Client: The target is a DUF552 domain-containing protein from *Micromonospora*, possibly one domain of a longer chain. Its sequence is: MRVSPLEYQTATIDIVEALKQGRVVSIDFSAMQAYEAARLADFCNGLAVISGSWIFRMAENVIVITRES
The binder is a nanobody of 125 residues, numbered straight along the chain, and it starts as: QVQLVESGGGLVQTGGSLRLSCAASGRTFSIYNMGWFRQAPGKEREFVSSINWRRGKTFYANSVKGRFTISRDNAKNTVYLQMNSLKAEDTAVYYCAANNSPVILTSLPDDYDYWGQGTQVTVSS

Here is the predicted structure of the unmutated complex.
Amino acid sequence: MRVSPLEYQTATIDIVEALKQGRVVSIDFSAMQAYEAARLADFCNGLAVISGSWIFRMAENVIVITRES
Amino acid sequence: QVQLVESGGGLVQTGGSLRLSCAASGRTFSIYNMGWFRQAPGKEREFVSSINWRRGKTFYANSVKGRFTISRDNAKNTVYLQMNSLKAEDTAVYYCAANNSPVILTSLPDDYDYWGQGTQVTVSS
Repeated sequence: MRVSPLEYQTATIDIVEALKQGRVVSIDFSAMQAYEAARLADFCNGLAVISGSWIFRMAENVIVITRES
Repeated sequence: QVQLVESGGGLVQTGGSLRLSCAASGRTFSIYNMGWFRQAPGKEREFVSSINWRRGKTFYANSVKGRFTISRDNAKNTVYLQMNSLKAEDTAVYYCAANNSPVILTSLPDDYDYWGQGTQVTVSS
């Protein structure tokens, strides 16, 4: 699943639902304002810790989140 | 702080193998990830591979998948890079790097806090 969000709040819901379904989520922050991108990145870090997921940082504005199988 | 020392570089023919080592010393309890970058003359430093120390999760650049294997020995604070099926384009100085991110494996050099001095790998035909 690939997402290119514009705003923090809707992105968090979509990412959580995708991870609950066991999907790999690719997130491109480049369309977000810097503050919202930083906030979403922090959310993803916390989500990965509690959910046993890994974050692969592919580029400055791109991460991939996957659950450990 | 943390010191990283690479070893195992050298001259090898195309198709050959080398095993690189990176020994960490100092405040190693703060390290979560270690990895390898390489830099050929006239090129930017490029990501090769990384491994999370605690869980062993690995990350590879596409150019080395299937040929290179990263591994760890936590008792020795050492990370290894087994390089098989070497090609001329693998010629570079190989650098060990480390950071303290518990869940992020990253290909970006700026995300790494500690760097070694590098070891030369030369692949000749």
Where do the two meet?

Consultant: On the target, mainly at the strand from Ser53 to Ala59, with help from Ala48 and Val49 on a helix and Glu68 in a loop. From the binder's CDR2, Asn52, Arg55 and Lys57 pack against the target's Trp54, and Arg55 also forms a salt bridge with Glu68. Lys57 and Phe59 cover Phe56, and Phe59 reaches Met58. From CDR3, Val103 packs on Ala48 and Val49, Ile104 on Ile55, Leu105 on Phe56, and Leu108 on Arg57 and Ala59. The backbones of Val103, Leu105 and Ser107 hydrogen-bond with the strand's backbone, the Ser107 side chain hydrogen-bonds to it too, and Asp111 forms a salt bridge with Arg57.

Client: How solid is this?

Consultant: It is all computed: models generated the interfaces, and the binding effects were predicted by scoring them. Nothing here has been measured. Each variant is compared with the reference, the best design so far, which for now is the starting one.

Client: Does Arg55Asn, in CDR2, strengthen the predicted binding of the binder to the target?

Consultant: No, predicted binding gets weaker, so the reference stays. Arg55 packs on the target's Trp54 and pairs with Glu68. The variant has no reliable modelled placement, so its new contacts are unknown. A likely reason is charge: asparagine is neutral and cannot form a salt bridge with Glu68.

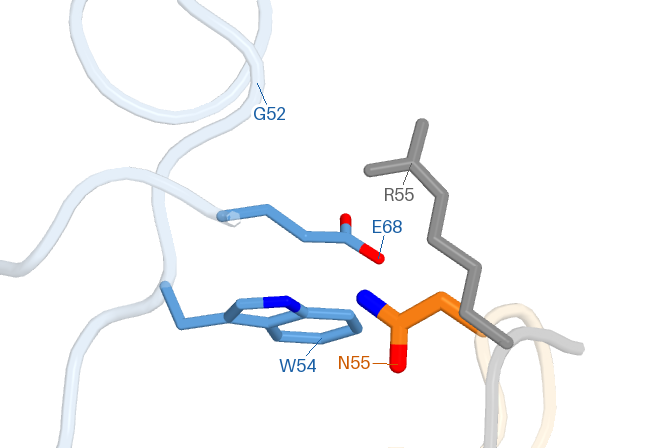
Arg55Asn, with the old side chain in gray, the new one in orange and the target's Gly52, Trp54 and Glu68 in blue, the variant being laid onto the earlier design's pose. Dashes in these pictures mark polar contacts in a single prediction; the text goes by what most predictions agree on, which may be fewer bonds.

Client: If Lys57Val went into the binder, also in CDR2, would the modelled complex be more or less stable?

Consultant: Less stable, by prediction, and the reference is unchanged. Lys57 lies against the target's Trp54 and Phe56. Valine is shorter and uncharged, but the model cannot place this variant with confidence, so the contacts do not explain the loss.

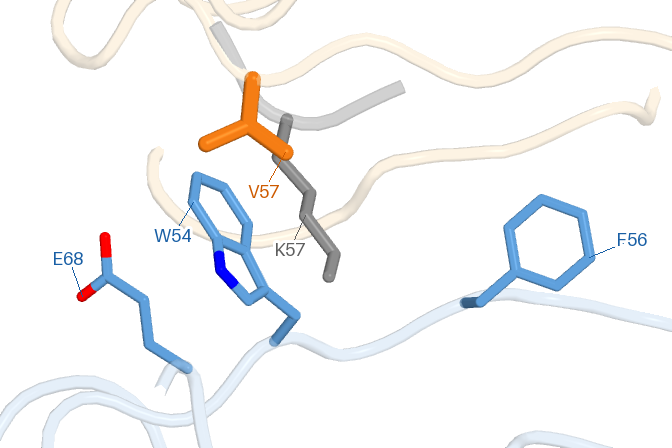
Lys57Val, shown with the target's Trp54, Phe56 and Glu68.

Client: If Asn52Thr + Phe59Tyr were made, both in CDR2, would predicted binding suffer?

Consultant: Yes, it would be expected to suffer, and neither substitution is kept. In the reference, Asn52 packs on the target's Trp54, and Phe59 on Phe56 and Met58. The prediction settles on no dependable pose for the pair. Both changes are modest in size, and nothing here tells which one does the harm.

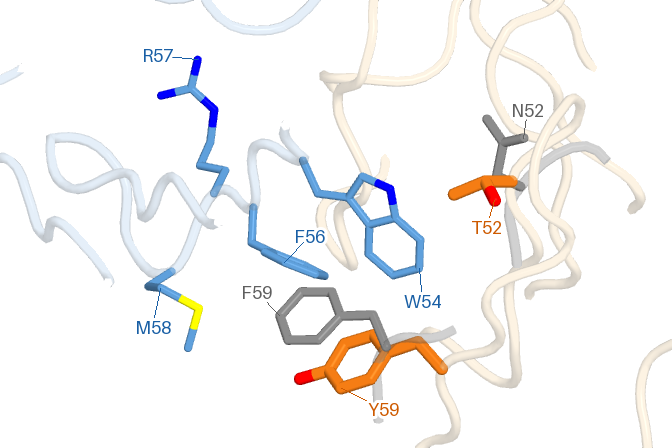
Asn52Thr and Phe59Tyr, shown with the target's Trp54, Phe56, Arg57 and Met58.

Client: Verdict on Val103Ile, in CDR3?

Consultant: Detrimental, by prediction, so Val103 remains. It packs on the target's Ala48 and Val49 while its backbone hydrogen-bonds with that of Ile55. Isoleucine is just one carbon larger and equally greasy, yet the variant yields no trustworthy placement. The contacts leave the loss unexplained.

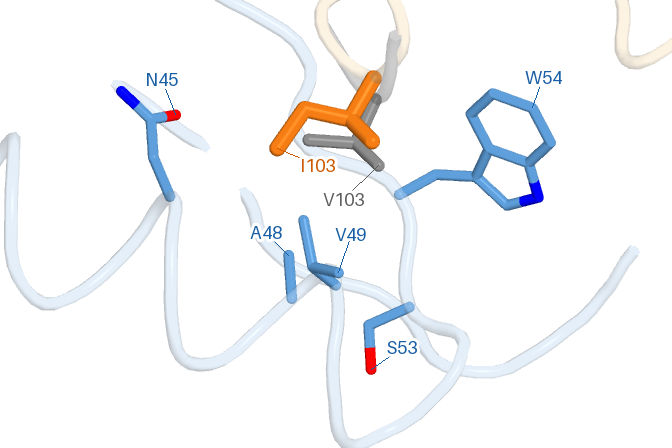
Val103Ile, shown with the target's Asn45, Ala48, Val49, Ser53 and Trp54.

Client: If the binder carried Lys57Val + Pro102Arg + Val103His + Thr106Ser, one change in CDR2 and three in CDR3, would its predicted binding get stronger?

Consultant: Yes, it would be expected to get stronger, and all four substitutions enter the reference. His103 still packs on the target's Val49 and keeps the backbone bond with Ile55, though it gives up Ala48. Its side chain adds a hydrogen bond to the backbone of Ser53, which valine could not make, and that may be part of the gain. Val57 touches Trp54 and Glu68; residues 102 and 106 make only marginal contact before and after.

There are costs. Arg55 loses both Trp54 and its salt bridge with Glu68, and Leu108 loses Arg57. In exchange, the binder's Asn33 packs on Trp54, Phe47 on Phe56, and Asn52 hydrogen-bonds with Glu68. The credit belongs to the set: Lys57Val alone was predicted to hurt the starting design.

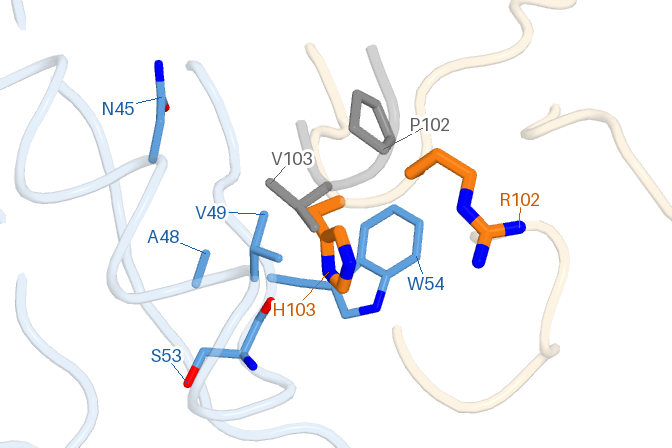
Pro102Arg and Val103His, shown with the target's Asn45, Ala48, Val49, Ser53 and Trp54.

Client: Does Asn33Gln + Ser101Pro + Ile104Trp + Leu105Phe, one change in CDR1 and three in CDR3, strengthen predicted binding?

Consultant: No, predicted binding gets weaker, and the reference holds. There, Asn33 packs on the target's Trp54, Ile104 on Ile55 and Arg57, and Leu105 on Trp54 and Phe56, while Ser101 only grazes Trp54. The variant's pose is too uncertain to read. Tryptophan is much bulkier than isoleucine and may be hard to fit, but four changes at once leave the blame open.

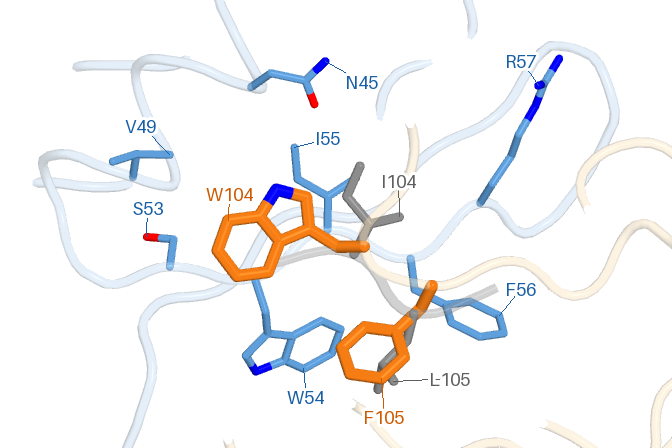
Ile104Trp and Leu105Phe, shown with the target's Asn45, Val49, Ser53, Trp54, Ile55, Phe56 and Arg57.

Client: If Trp53Leu + Ile104Thr went in, the first in CDR2 and the second in CDR3, would the modelled complex be more or less stable?

Consultant: More stable, by prediction, so both are carried forward. The binder's Trp53 had packed on the target's Trp54; Leu53 has no lasting contact with the target. Thr104 keeps Ile55 but drops Arg57. Elsewhere, Arg55 regains Trp54 and its salt bridge with Glu68, and Val57 adds Phe56. The price is Asn33 on Trp54, Phe47 on Phe56, and the hydrogen bond from Asn52 to Glu68. The restored pairing of opposite charges may help, though the two substitutions cannot be separated.

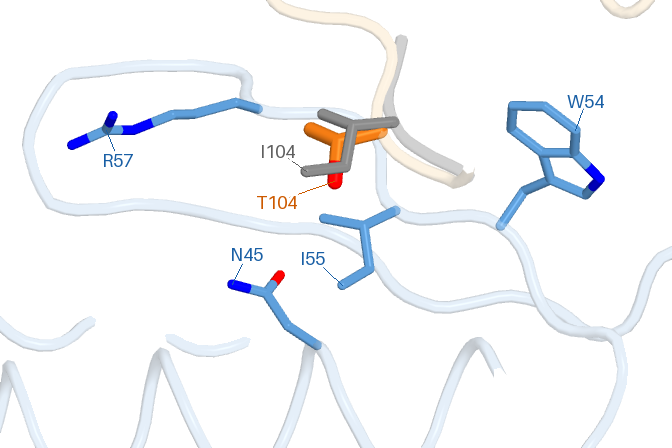
Ile104Thr, shown with the target's Asn45, Trp54, Ile55 and Arg57.

Client: If Arg102Phe + Thr104Lys were made, both in CDR3, would predicted binding suffer?

Consultant: Yes, it would be expected to suffer badly, and the reference stands. Arg102 had only brushed the target's Trp54, and Phe102 has no stable contact. Thr104 had packed on Ile55; Lys104 does not. Val57 also leaves Phe56, and Phe59 leaves Arg57 and Met58, while Phe47 and Ser107 move onto Phe56. One plausible reason is that a charged lysine suits the greasy Ile55 poorly, but the variant does not isolate it.

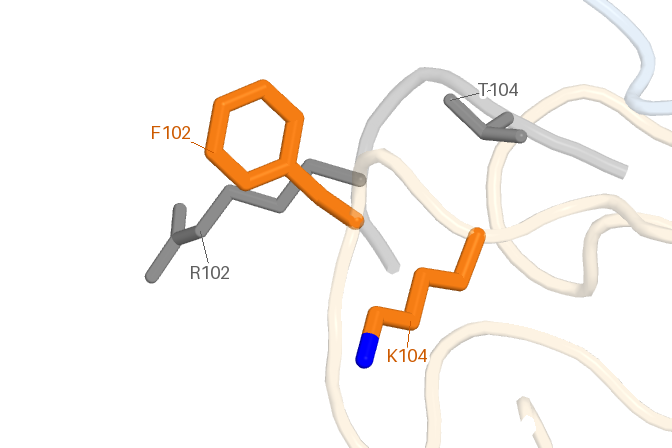
Arg102Phe and Thr104Lys, with the old binder laid onto the new pose and no target residue close enough to be drawn.

Client: Verdict on Val57Ile + Phe59Tyr, both in CDR2?

Consultant: Strongly detrimental, by prediction; neither is adopted. Val57 covers the target's Trp54 and Phe56, and Phe59 covers Phe56, Arg57 and Met58. Both replacements are close relatives of the originals, yet the model finds no convincing pose. The contacts explain neither the size of the loss nor which change causes it.

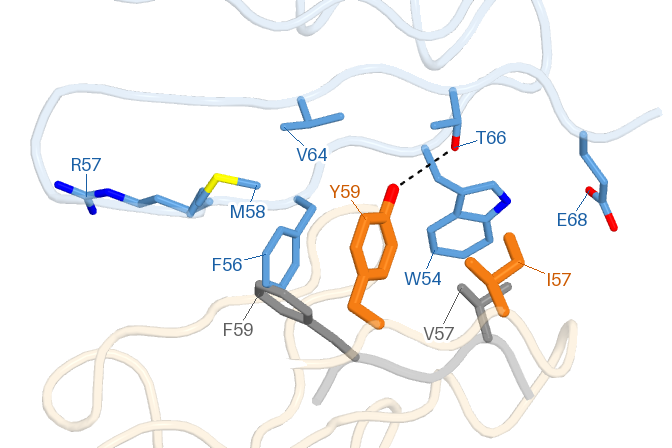
Val57Ile and Phe59Tyr, shown with the target's Trp54, Phe56, Arg57, Met58, Val64, Thr66 and Glu68.

Client: If the binder carried Leu108Gly, in CDR3, would its predicted binding get stronger?

Consultant: No, it would be expected to weaken, and by a large margin, so Leu108 stays. It packs on the target's Arg57, Ala59 and Glu60. The variant's pose is unreliable, but the likely reason is simple: glycine has no side chain to fill that space. As a single substitution, it puts the loss squarely on this position.

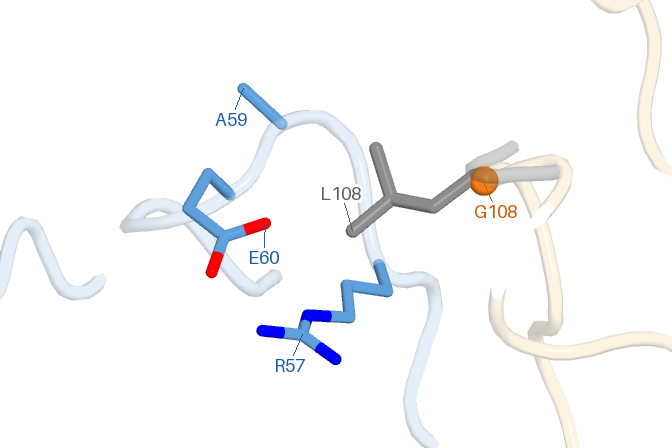
Leu108Gly, laid onto the earlier design's pose and shown with the target's Arg57, Ala59 and Glu60.

Client: Does Phe59Trp, in CDR2, strengthen predicted binding?

Consultant: No, predicted binding stays about the same, and the reference keeps phenylalanine. Trp59 packs on the same target residues as Phe59 did: Phe56, Arg57 and Met58. Both side chains are large and aromatic, which probably lets one stand in for the other.

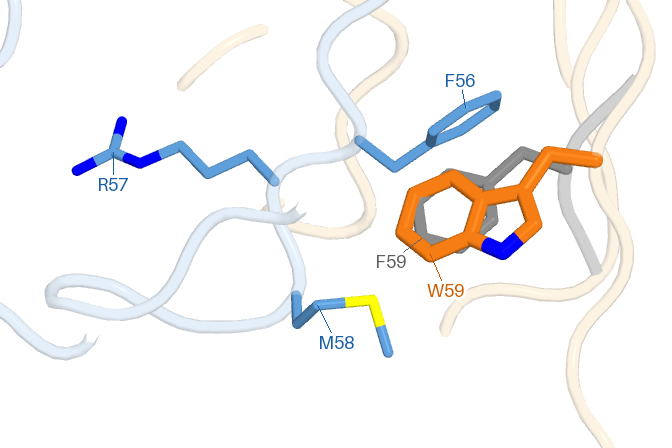
Phe59Trp, shown with the target's Phe56, Arg57 and Met58.

Client: If Phe59His + Arg102Trp + Leu105Val + Asp111Trp went in, one change in CDR2 and three in CDR3, would the modelled complex be more or less stable?

Consultant: Far less stable, by prediction, and none is kept. Phe59 packs on the target's Phe56, Arg57 and Met58. Leu105 packs on Trp54 and Phe56, and its backbone bonds with those of Ile55 and Arg57. Asp111 forms a salt bridge with Arg57, while Arg102 is peripheral. No firm pose emerges. Losing the negative charge at 111 could contribute, but this variant cannot apportion the damage.

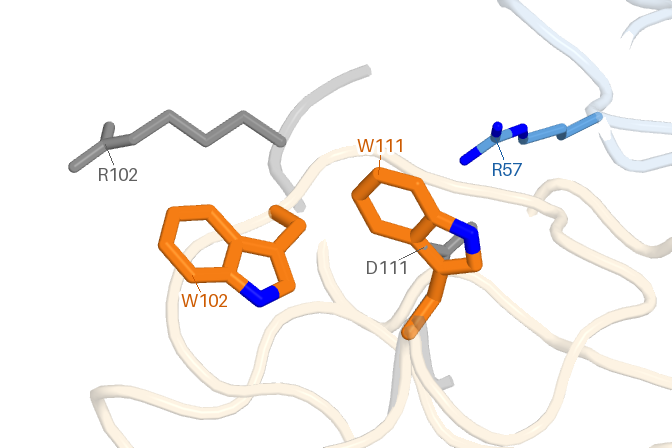
Arg102Trp and Asp111Trp, laid onto the earlier design's pose and shown with the target's Arg57.

Client: If Ser101Leu were made, in CDR3, would predicted binding suffer?

Consultant: No, binding would be expected to improve, and by a large margin. Leu101 joins the reference. Neither serine nor leucine holds a lasting contact with the target here. The one recorded gain is nearby, where His103 now also packs on the target's Trp54. The greasier side chain may act indirectly, through the loop, but the contacts do not account for so large an effect.

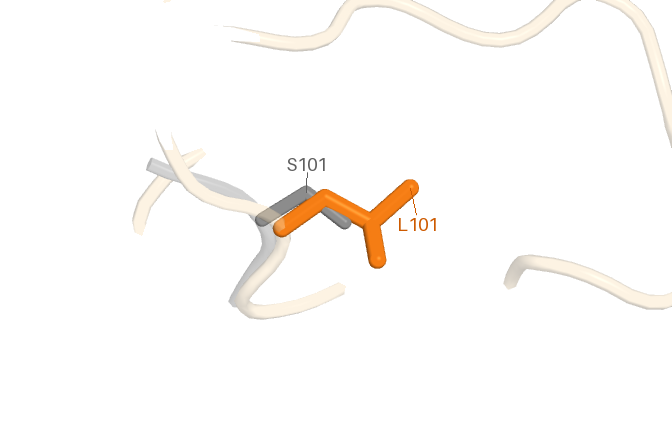
Ser101Leu, with no target residue close enough to be drawn.

Client: Verdict on Phe29Ser, in CDR1?

Consultant: Neutral, by prediction; the reference keeps Phe29. Neither side chain has a stable contact with the target. Swapping a large aromatic for a small polar residue probably matters little this far from the interface.

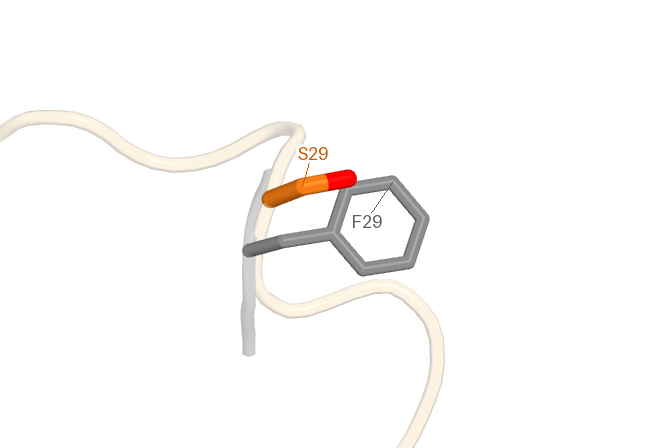
Phe29Ser, with no target residue close enough to be drawn.

Client: If the binder carried Val57Ala + Phe59Ile, both in CDR2, would its predicted binding get stronger?

Consultant: No, it would be expected to weaken severely, so both originals stay. Val57 packs on the target's Trp54 and Phe56, and Phe59 on Phe56, Arg57 and Met58. The variant has no pose worth trusting. Both new side chains are smaller, so lost coverage is a reasonable inference, with the share of each unknown.

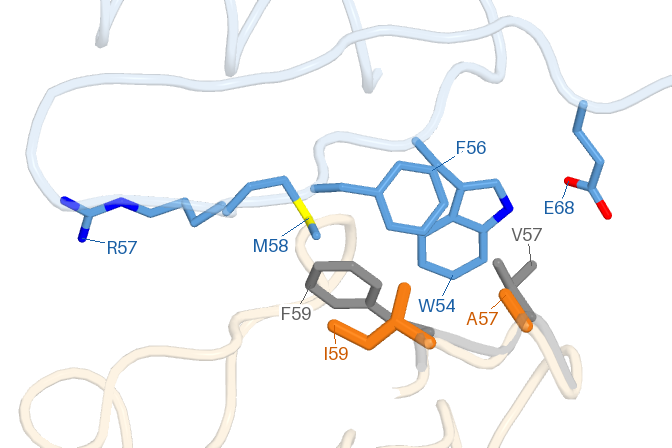
Val57Ala and Phe59Ile, shown with the target's Trp54, Phe56, Arg57, Met58 and Glu68.

Client: Does Phe29Ser + Thr104Val, spanning CDR1 and CDR3, strengthen predicted binding?

Consultant: No, predicted binding stays about the same, and neither is carried forward. Residue 29 still has no steady contact, and Val104 packs on the target's Ile55 just as Thr104 did. Threonine and valine are close in size, which may be why the exchange is tolerated.

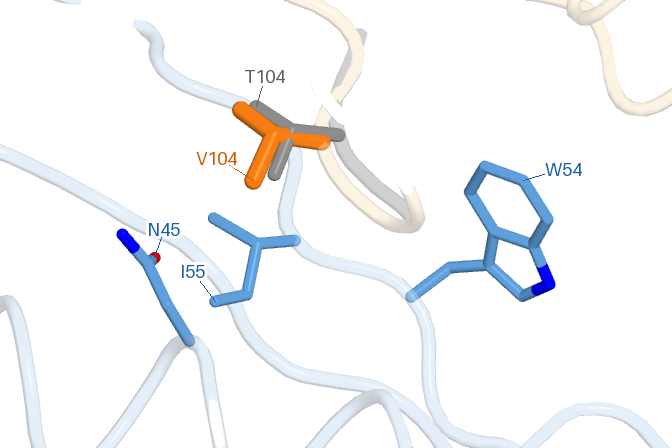
Thr104Val, shown with the target's Asn45, Trp54 and Ile55.

Client: If Asp111Trp went in alone, in CDR3, would the modelled complex be more or less stable?

Consultant: Far less stable, by prediction, and Asp111 remains. The aspartate forms a salt bridge with the target's Arg57. Trp111 still packs on Arg57 but has no negative charge to offer it, which probably explains the loss. Here the substitution stands by itself, so the effect belongs to this position.

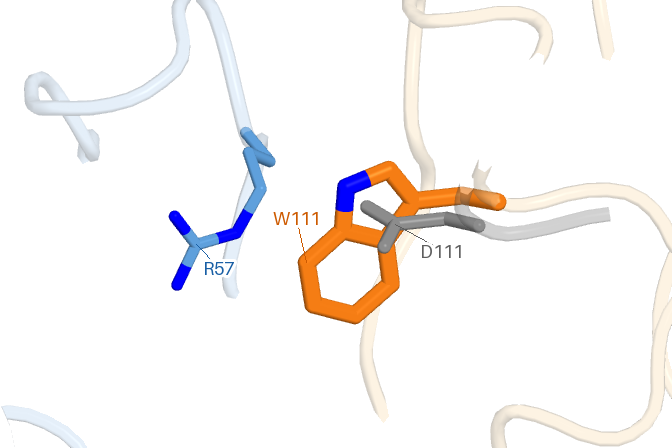
Asp111Trp, shown with the target's Arg57.

Client: If Asp110Ser were made, right beside it in CDR3, would predicted binding suffer?

Consultant: No, it would be expected to hold steady, and the reference is unchanged. Neither Asp110 nor Ser110 has a lasting contact with the target. This negative charge is not paired with anything on the target, so removing it probably costs little.

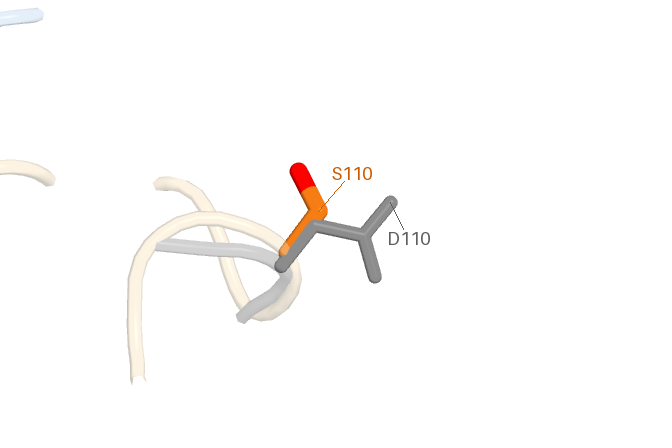
Asp110Ser, with no target residue close enough to be drawn.

Client: Verdict on His103Ile + Thr104Phe, both in CDR3?

Consultant: Strongly detrimental, by prediction, and the reference stands. His103 packs on the target's Ala48, Val49, Gly52 and Trp54, and its side chain hydrogen-bonds to the backbone of Ser53. Ile103 packs only on Asn45, though its backbone bond with Ile55 survives. Phe104 keeps Ile55 and adds Arg57. Isoleucine cannot make the side-chain hydrogen bond, a likely part of the loss, but the effect of Phe104 is not separated out.

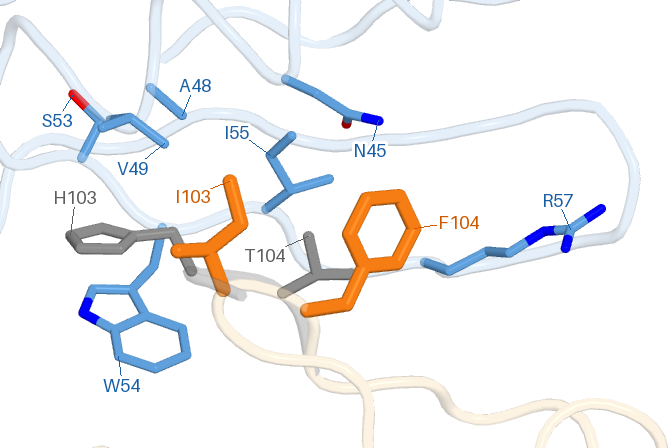
His103Ile and Thr104Phe, shown with the target's Asn45, Ala48, Val49, Ser53, Trp54, Ile55 and Arg57.

Client: Which design comes out best?

Consultant: The reference as it now stands, with a large predicted improvement over the start. It carries Trp53Leu, Lys57Val, Ser101Leu, Pro102Arg, Val103His, Ile104Thr and Thr106Ser: QVQLVESGGGLVQTGGSLRLSCAASGRTFSIYNMGWFRQAPGKEREFVSSINLRRGVTFYANSVKGRFTISRDNAKNTVYLQMNSLKAEDTAVYYCAANNLRHTLSSLPDDYDYWGQGTQVTVSS

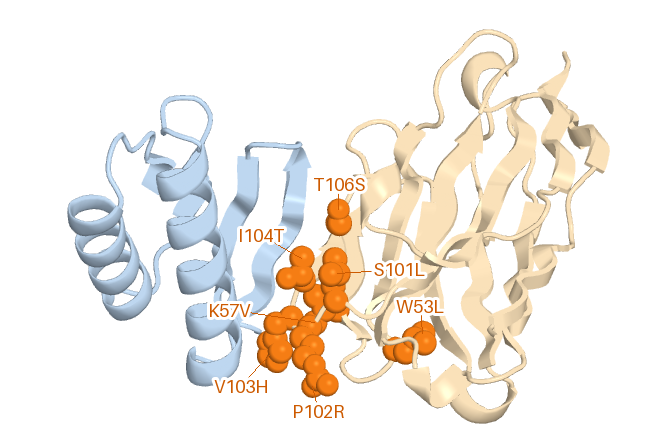
The whole final complex, with the target in pale blue, the binder in pale orange, and the side chains that differ from the start as orange spheres.

Client: So what does this target want from a binder?

Consultant: The predictions favor a CDR3 that runs its backbone along the target's strand, bonding with Ile55 and Arg57, and a CDR2 that covers Trp54, Phe56 and Met58.

The clearest needs are at two CDR3 positions. Residue 111 should be negative, to pair with the target's Arg57; tryptophan there is predicted to be costly. Residue 108 should keep a greasy side chain such as leucine, not glycine.

At 59, a large aromatic is favored: phenylalanine and tryptophan score alike. Tyrosine, histidine and isoleucine appear only in losing combinations, so their own effects are open. At 103, histidine suits the site through its bond to Ser53's backbone. Isoleucine fares poorly there, alone in the starting design and later alongside Thr104Phe. At 104, threonine or valine suits Ile55; lysine, phenylalanine and tryptophan all sit in losing sets.

Context matters at 57. Valine hurts the starting design by itself yet belongs to the best one. Arg55 is worth keeping for Glu68, although one improved variant did without that salt bridge. Leu105 is also best left alone, since its replacements were tried only in losing groups.

Finally, leucine at 101 brings a large predicted gain without touching the target, so positions behind the contact surface deserve testing too. Positions 29 and 110 appear free to vary, at least to serine.